The target is thiol-disulfide isomerase and thioredoxin from Paenibacillus popilliae, possibly a single domain of it.

Target sequence: MILPKFMIQGGDVMSQDSYSEFLEALSMNREIEFTYNGTLYALVYHQEGWCLVNRNATLSKYYNDNLKLLELEIDGHTIKELLKNNKITIEVIF

Starting nanobody, numbered sequentially along the chain: QVQLVETGGGLVQPGGSLRLSCTASGFIFSLRDMTWYRQAPGKQRELVAVIDSDGGDTNYTDSVRGRFTISRDNTKNMVYLQMNSLKPEDTAVYYCNVQRITSWGQGTQVTVSS

Computed backbone of the complex, before any changes:
């Protein structure tokens, strides 16, 4: 059994780390916009599946399993690594 | 953080027209559907119009259909509401929003009164 992270509860729910927040959002098929090094990116569902985009272009292949997006690289680091090292700011979850 | 700034409201007589504007920031505007809502005193906020991310599809609540037109300019991160043939029951504070986000602007007051 894995101990889940518990948020201190009440009226102000403080969320877990950014990686857990991404996983929760992706598990609900929600799209995410985030900033890394001043650049805005999005994980979006497009015609052929999930992909990584920025303001100008699609940056990845399309995937049916949105967890695969966490293995994509920006500047030689996976999104998973960047999340775990607190390099990503989540801007909006749709 | 999402920021939404509504402008263009005012006082008009029945039958008049107004054009509302909304400036949006904090998200990739060209990827997102946008919505106008309104809230009259003592009433719940209600949907008025929705426009998809490229402006190709729109929809309206029945009470404004044929009188109001939603549009957008993705180069300026703006959404608009052209309101024609205004009626006293259109009196409300008008808000724009991006779907499912609970962050709201201050809204813009529209008052239709003789």
């Amino acid at each position: 059994m894995i101990l889940p992270k518990f948020m201190i509860q009440g009226g102000d729910v403080m969320s877990q780390d950014s990686y857990s927040e991404f996983l929760e959002a992706l598990s609900m098929n929600r799209e995410i916009e985030f900033t890394y090094n001043g650049t805005l990116y999005a994980l979006v569902y497009h015609q052929e599946g999930w992909c990584l985009v920025n303001r100008n272009a699609t940056l990845s292949k399309y995937y049916n399993d949105n967890l695969k997006l966490l293995e994509l690289e920006i500047d030689g680091h996976t999104i998973k690594e960047l999340l775990k090292n607190n390099k990503i700011t989540i801007e909006v979850i749709f | 953080q999402v920021q939404l700034v509504e402008t263009g409201g005012g006082l008009v007589q029945p039958g008049g027209s107004l054009r509302l504007s909304c400036t949006a920031s904090g998200f990739i505007f060209s990827l997102r559907d946008m919505t106008w809502y309104r809230q009259a005193p003592g009433k719940q906020r209600e949907l008025v119009a929705v426009i998809d991310s490229d402006g190709g599809d729109t929809n309206y609540t029945d009470s404004v259909r044929g009188r109001f037109t939603i549009s957008r300019d993705n180069t300026k991160n703006m959404v608009y509401l052209q309101m024609n043939s205004l009626k006293p029951e259109d009196t409300a504070v008008y808000y724009c929003n991006v779907q499912r986000i609970t962050s709201w602007g201050q809204g813009t007051q529209v008052t239709v009164s003789s």

All structures and binding outcomes described here are computed, and none comes from an assay.

## Mutant 1: positions 27 and 98

With p.Phe27Tyr + p.Val98Leu, the binder ranks lower than the starting design, which remains the incumbent. Both original side chains, in CDR1 and CDR3 respectively, rest against target Phe94, and the mutant has no reliable pose. An added hydroxyl or a longer branch may crowd that ring, but the two effects cannot be separated.

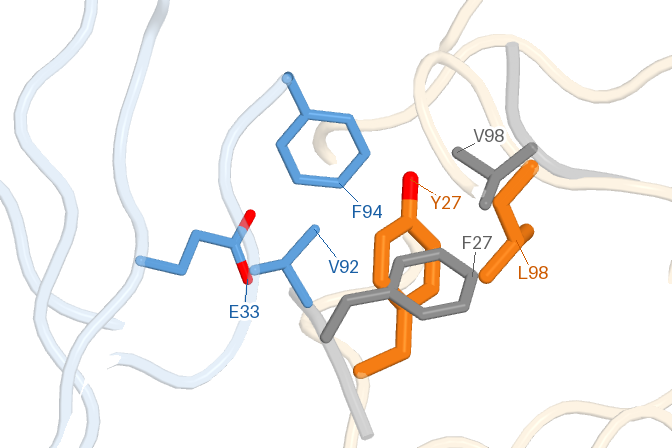
The p.Phe27Tyr + p.Val98Leu mutant on the earlier pose near target Glu33, Val92 and Phe94, with old side chains gray, new ones orange and target residues blue. Throughout, dashed lines are the polar contacts of just the one model drawn; the text goes by what most predictions agree on, which may be fewer bonds.

## Mutant 2: positions 54 and 100

The modelled interface improves with p.Asp54Ser + p.Arg100Gly, and this mutant becomes the incumbent. Position 54, in CDR2, makes no persistent contact in either form. In CDR3, Arg100 hydrogen-bonds to the backbone of target Phe94, whereas glycine only grazes target Ile93. Binder Val2 also loses its packing on target Val92. These losses do not explain the gain, and neither replacement can be credited alone.

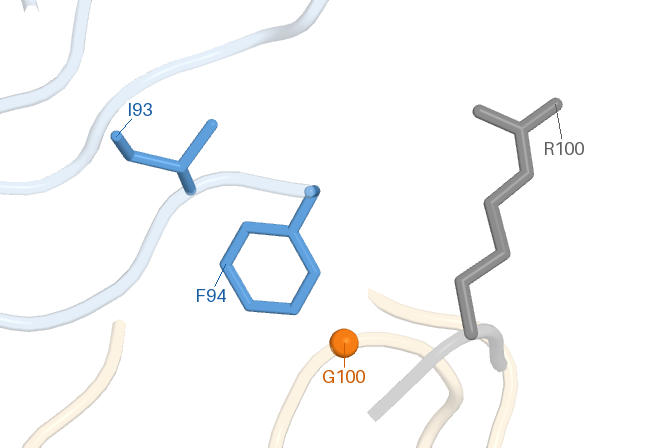
The p.Arg100Gly replacement beside target Ile93 and Phe94.

## Mutant 3: positions 27 and 31

The pair p.Phe27Gly + p.Leu31Ile is predicted to bind much more weakly. In the incumbent's CDR1, Phe27 now brushes target Glu33, Leu40 and Arg55, while Leu31 lightly meets target Ala42, Val44 and Val53. The mutant cannot be placed with confidence. Removing the ring or moving the leucine's branch may disturb the loop's shape.

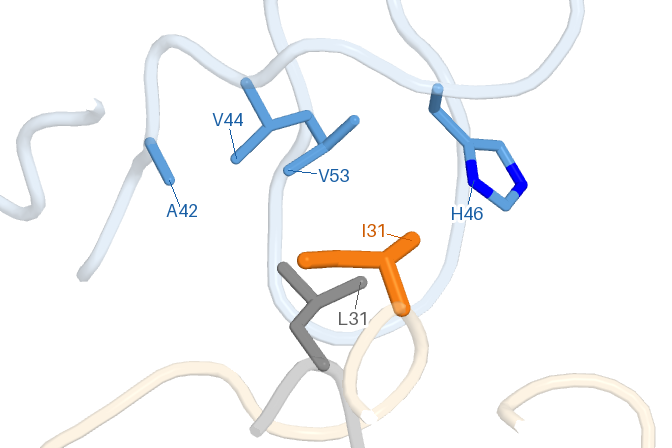
The p.Leu31Ile replacement near target Ala42, Val44, His46 and Val53.

## Mutant 4: positions 27 and 31

For p.Phe27Val + p.Leu31Arg, the predicted effect is strongly negative. The same light contacts give way to an uncertain pose. Arginine would bring a charge to the target's nonpolar Ala42, Val44 and Val53, and valine fills less space than phenylalanine. Either could be responsible.

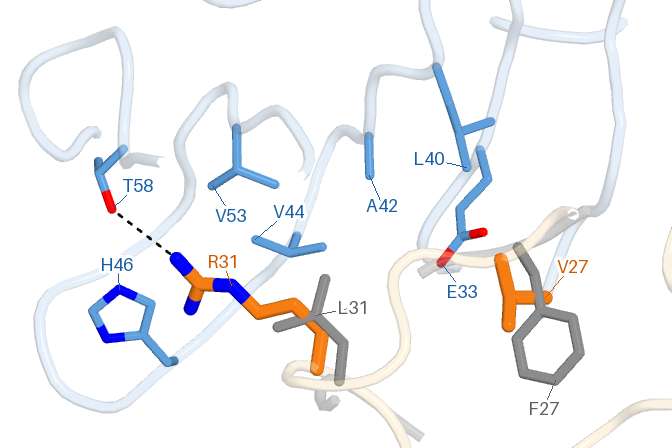
The p.Phe27Val + p.Leu31Arg replacements among target Glu33, Leu40, Ala42, Val44, His46, Val53 and Thr58.

## Mutant 5: positions 28 and 32

A binder carrying p.Ile28Asp + p.Arg32Met ranks far lower. In the incumbent's CDR1, Ile28 forms a backbone hydrogen bond with target Glu33 and packs against target Glu33, Leu40, Tyr41, Asn54 and Arg55. Binder Arg32 forms salt bridges with target Glu31 and Glu33 and leans on target Phe94. No dependable pose remains, plausibly because the pair removes a positive charge and adds a negative one beside two glutamates.

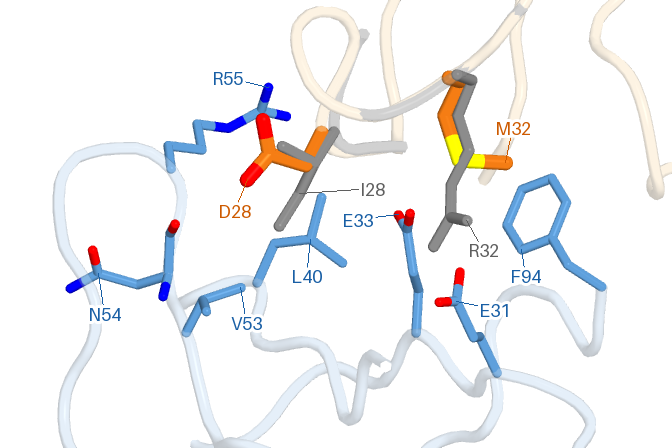
The p.Ile28Asp + p.Arg32Met mutant on the earlier pose, with target Glu31, Glu33, Leu40, Val53, Asn54, Arg55 and Phe94.

## Mutant 6: positions 26 and 100

The combination p.Gly26Asp + p.Gly100Lys ranks about level with the incumbent and is not kept. In CDR1, Gly26 skims target Glu91, and aspartate adds only a faint contact with target Leu40. Lys100 finds no lasting partner where glycine grazed target Ile93. Binder Val2 and Phe27 gain packing on target Val92 and Phe94 respectively, without net benefit. Both replaced positions seem peripheral enough to accept a charge.

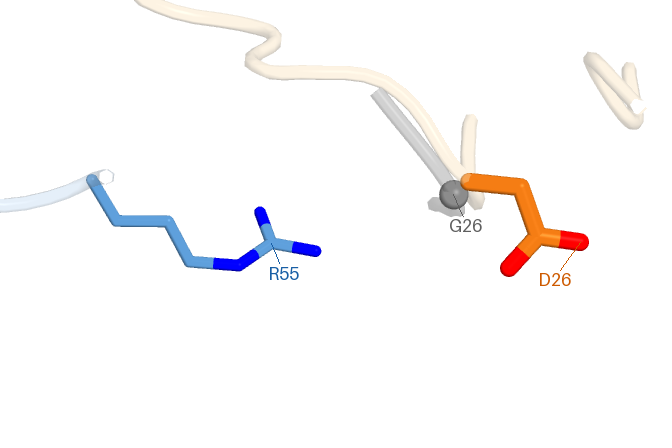
The p.Gly26Asp replacement near target Arg55.

## Mutant 7: positions 27 and 32

The modelled interface deteriorates sharply with p.Phe27Val + p.Arg32Val. Valine can neither pair with target Glu31 and Glu33, as Arg32 does, nor match the reach of binder Phe27, and the pose becomes unreliable. The lost salt bridges are a likely cause, though not an isolated one.

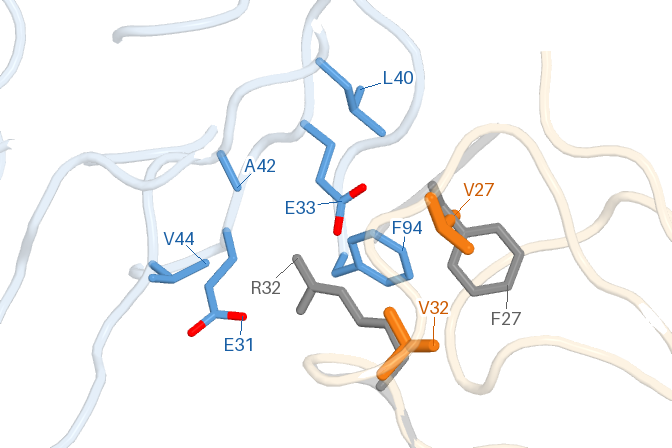
The p.Phe27Val + p.Arg32Val mutant on the earlier pose, with target Glu31, Glu33, Leu40, Ala42, Val44 and Phe94.

## Mutant 8: position 101

The replacement p.Ile101Asn leaves predicted binding essentially unchanged, so the incumbent stays. Ile101, in CDR3, packs against target Phe94, while asparagine holds no steady contact. Binder Val2 regains target Val92, which may offset the loss. A hydrophobic side chain appears dispensable at 101.

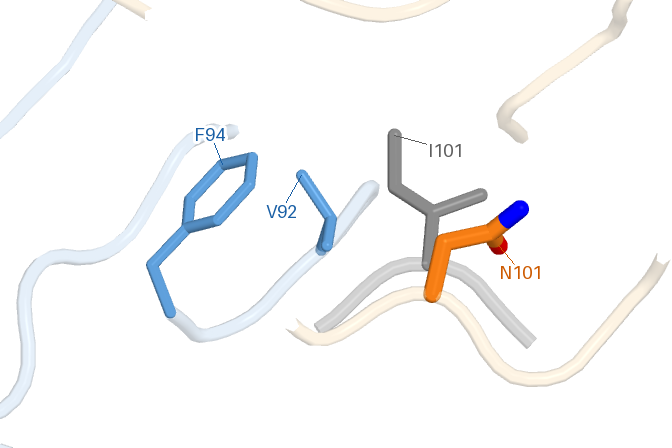
The p.Ile101Asn replacement beside target Val92 and Phe94.

## Mutant 9: position 99

With p.Gln99Val alone, the nanobody is expected to be a much weaker binder. Gln99, in CDR3, makes only glancing contact with target Phe94, yet the mutant has no trustworthy pose. So small a contact does not account for the loss; glutamine may help support the loop's conformation.

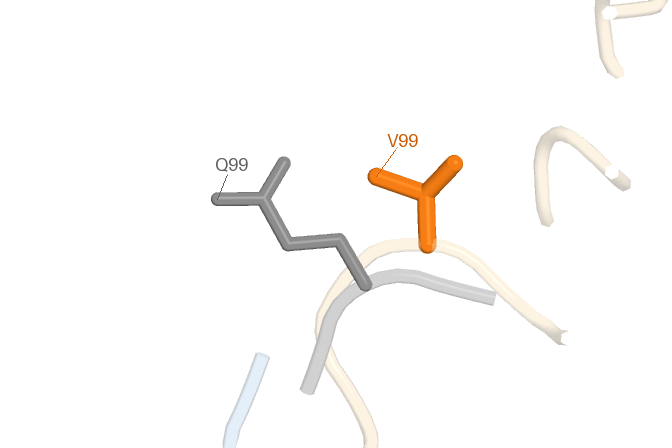
The p.Gln99Val mutant on the earlier pose, with no target residue close enough to draw.

## Mutant 10: position 32

The predicted effect of p.Arg32Gln is large and negative. Glutamine is polar but shorter and uncharged, so it cannot reproduce the salt bridges to target Glu31 and Glu33, and no confident placement emerges. This single replacement isolates Arg32 as important, probably for its charge and its reach to target Phe94.

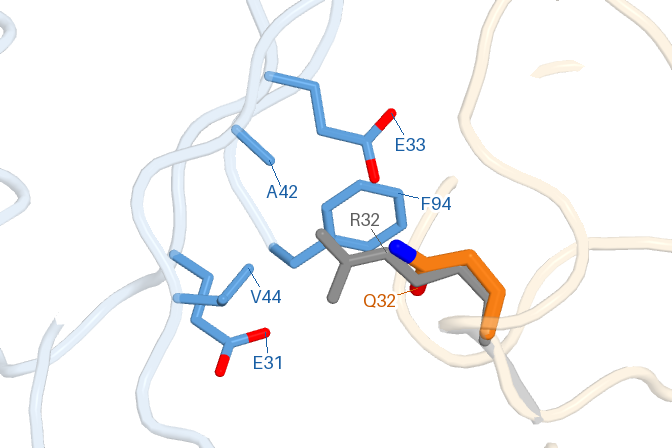
The p.Arg32Gln mutant on the earlier pose, with target Glu31, Glu33, Ala42, Val44 and Phe94.

## Mutant 11: positions 27 and 32

The mutant p.Phe27His + p.Arg32Val ranks far below the incumbent. Histidine keeps a ring at 27, but valine again removes the charge facing target Glu31 and Glu33, and the binding mode is unresolved. Losing Arg32 could suffice, so little can be concluded about histidine.

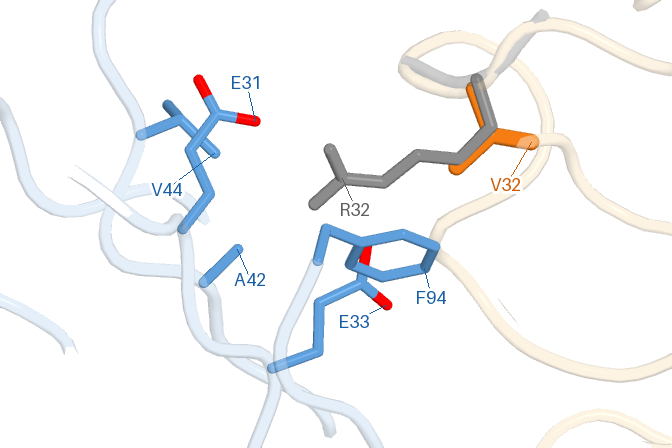
The p.Arg32Val replacement on the earlier pose, with target Glu31, Glu33, Ala42, Val44 and Phe94.

## Mutant 12: positions 27 and 99

With p.Phe27His + p.Gln99Tyr, the binder is predicted to bind far more weakly. Phe27 touches target Glu33, Leu40 and Arg55 only lightly, as Gln99 does target Phe94, but the mutant lacks a credible pose. The result fits a structural role for either binder residue without distinguishing them.

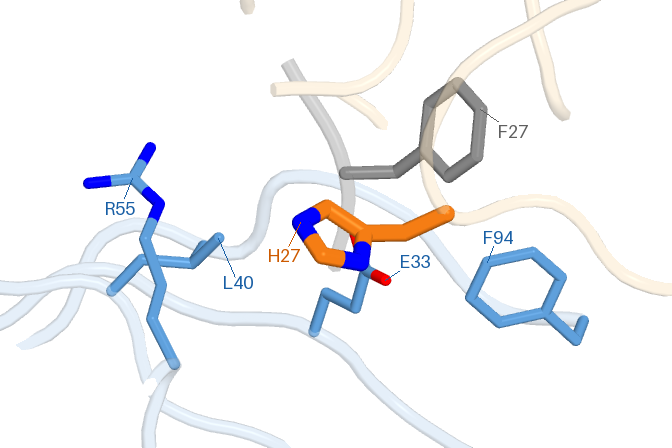
The p.Phe27His replacement near target Glu33, Leu40, Arg55 and Phe94.

## Mutant 13: positions 100 and 101

The pair p.Gly100Ser + p.Ile101Leu ranks higher and becomes the incumbent. Serine gives up glycine's slight contact with target Ile93, and leucine packs on target Phe94 as isoleucine did. The gains lie elsewhere: binder Val2 packs on target Val92, and binder Gln99 settles against target Phe94. Together the replacements may seat CDR3 better.

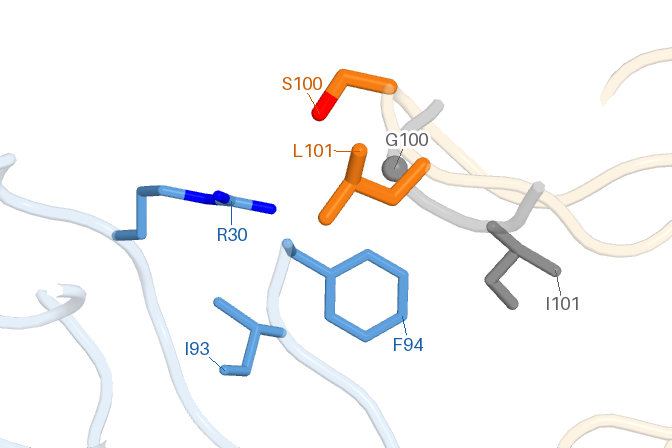
The p.Gly100Ser + p.Ile101Leu replacements, with the old binder laid onto the new pose, near target Arg30, Ile93 and Phe94.

## Mutant 14: positions 30 and 100

Under p.Ser30Tyr + p.Ser100Gly, the modelled interface deteriorates severely. Neither binder serine has a stable target contact, yet the mutant cannot be positioned reliably. Since an earlier incumbent carried Gly100, the bulky tyrosine in CDR1 is the likelier cause, although it is not tested alone.

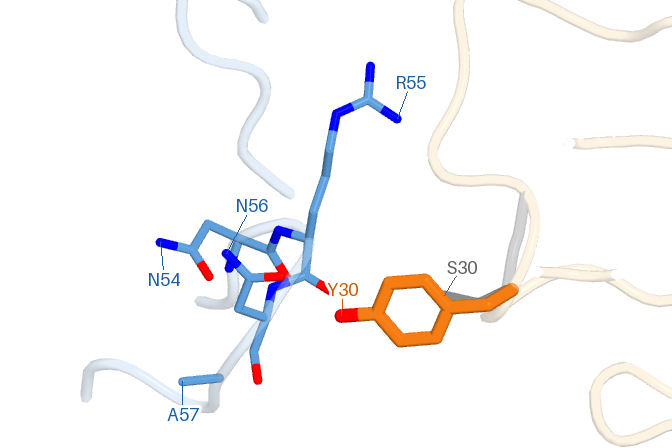
The p.Ser30Tyr replacement on the earlier pose, near target Asn54, Arg55, Asn56 and Ala57.

## Mutant 15: position 101

With p.Leu101Asn, the nanobody is predicted to bind more tightly, and the replacement is carried forward. Leucine's packing on target Phe94 gives way to faint contacts with target Val92 and Phe94, which do not explain the improvement. Asparagine made no clear difference against isoleucine in mutant 8, so its value may depend on what it replaces or on the neighbouring Ser100.

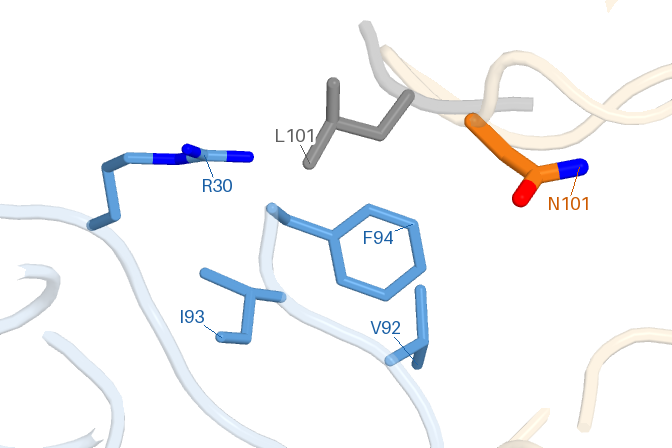
The p.Leu101Asn replacement near target Arg30, Val92, Ile93 and Phe94.

## Mutant 16: position 100

The replacement p.Ser100Phe yields what is expected to be a far weaker binder. Ser100 now just reaches target Phe94, and with phenylalanine the pose is no longer well defined. Arginine, glycine, lysine and serine have all been accommodated here, which suggests that the difficulty is a rigid, bulky ring rather than length.

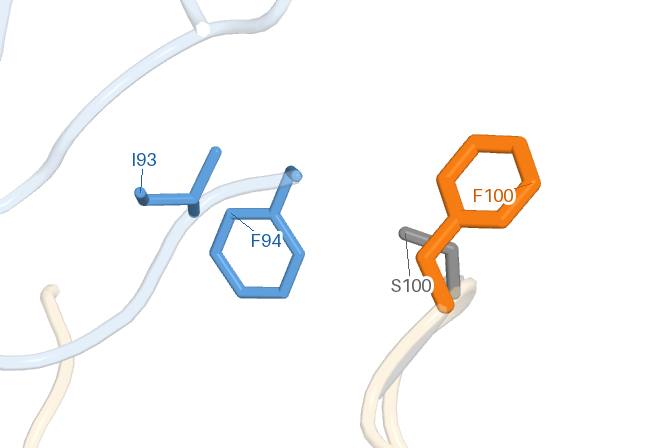
The p.Ser100Phe mutant on the earlier pose, beside target Ile93 and Phe94.

## The resulting design

The best design is mutant 15, which differs from the start by p.Asp54Ser + p.Arg100Ser + p.Ile101Asn. It ranks far higher than the starting nanobody, and its interface is predicted with confidence.

Final sequence: QVQLVETGGGLVQPGGSLRLSCTASGFIFSLRDMTWYRQAPGKQRELVAVIDSSGGDTNYTDSVRGRFTISRDNTKNMVYLQMNSLKPEDTAVYYCNVQSNTSWGQGTQVTVSS

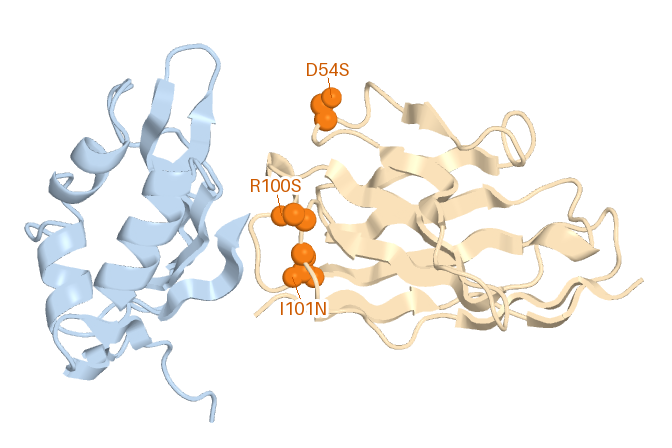
The final complex, with the target pale blue, the binder pale orange and side chains that differ from the start as orange spheres.

## What the target wants

The predictions favor arginine at binder position 32, pairing with target Glu31 and Glu33, and a hydrophobic Ile28 that packs around target Leu40 while hydrogen-bonding through the backbone to target Glu33. Binder Arg32, Val98 and Gln99 all rest on target Phe94. In the framework, Val2 packs on target Val92, and Gln1 makes a backbone hydrogen bond with target Glu91.

The favored CDR3 keeps Gln99 and follows it with small polar residues, Ser100 and Asn101. The clearest changes to avoid are neutralizing Arg32, putting valine at 99 and putting phenylalanine at 100. Retaining binder Phe27, Ile28, Leu31, Val98 and a small residue at 30 also looks prudent, although that evidence comes only from paired replacements.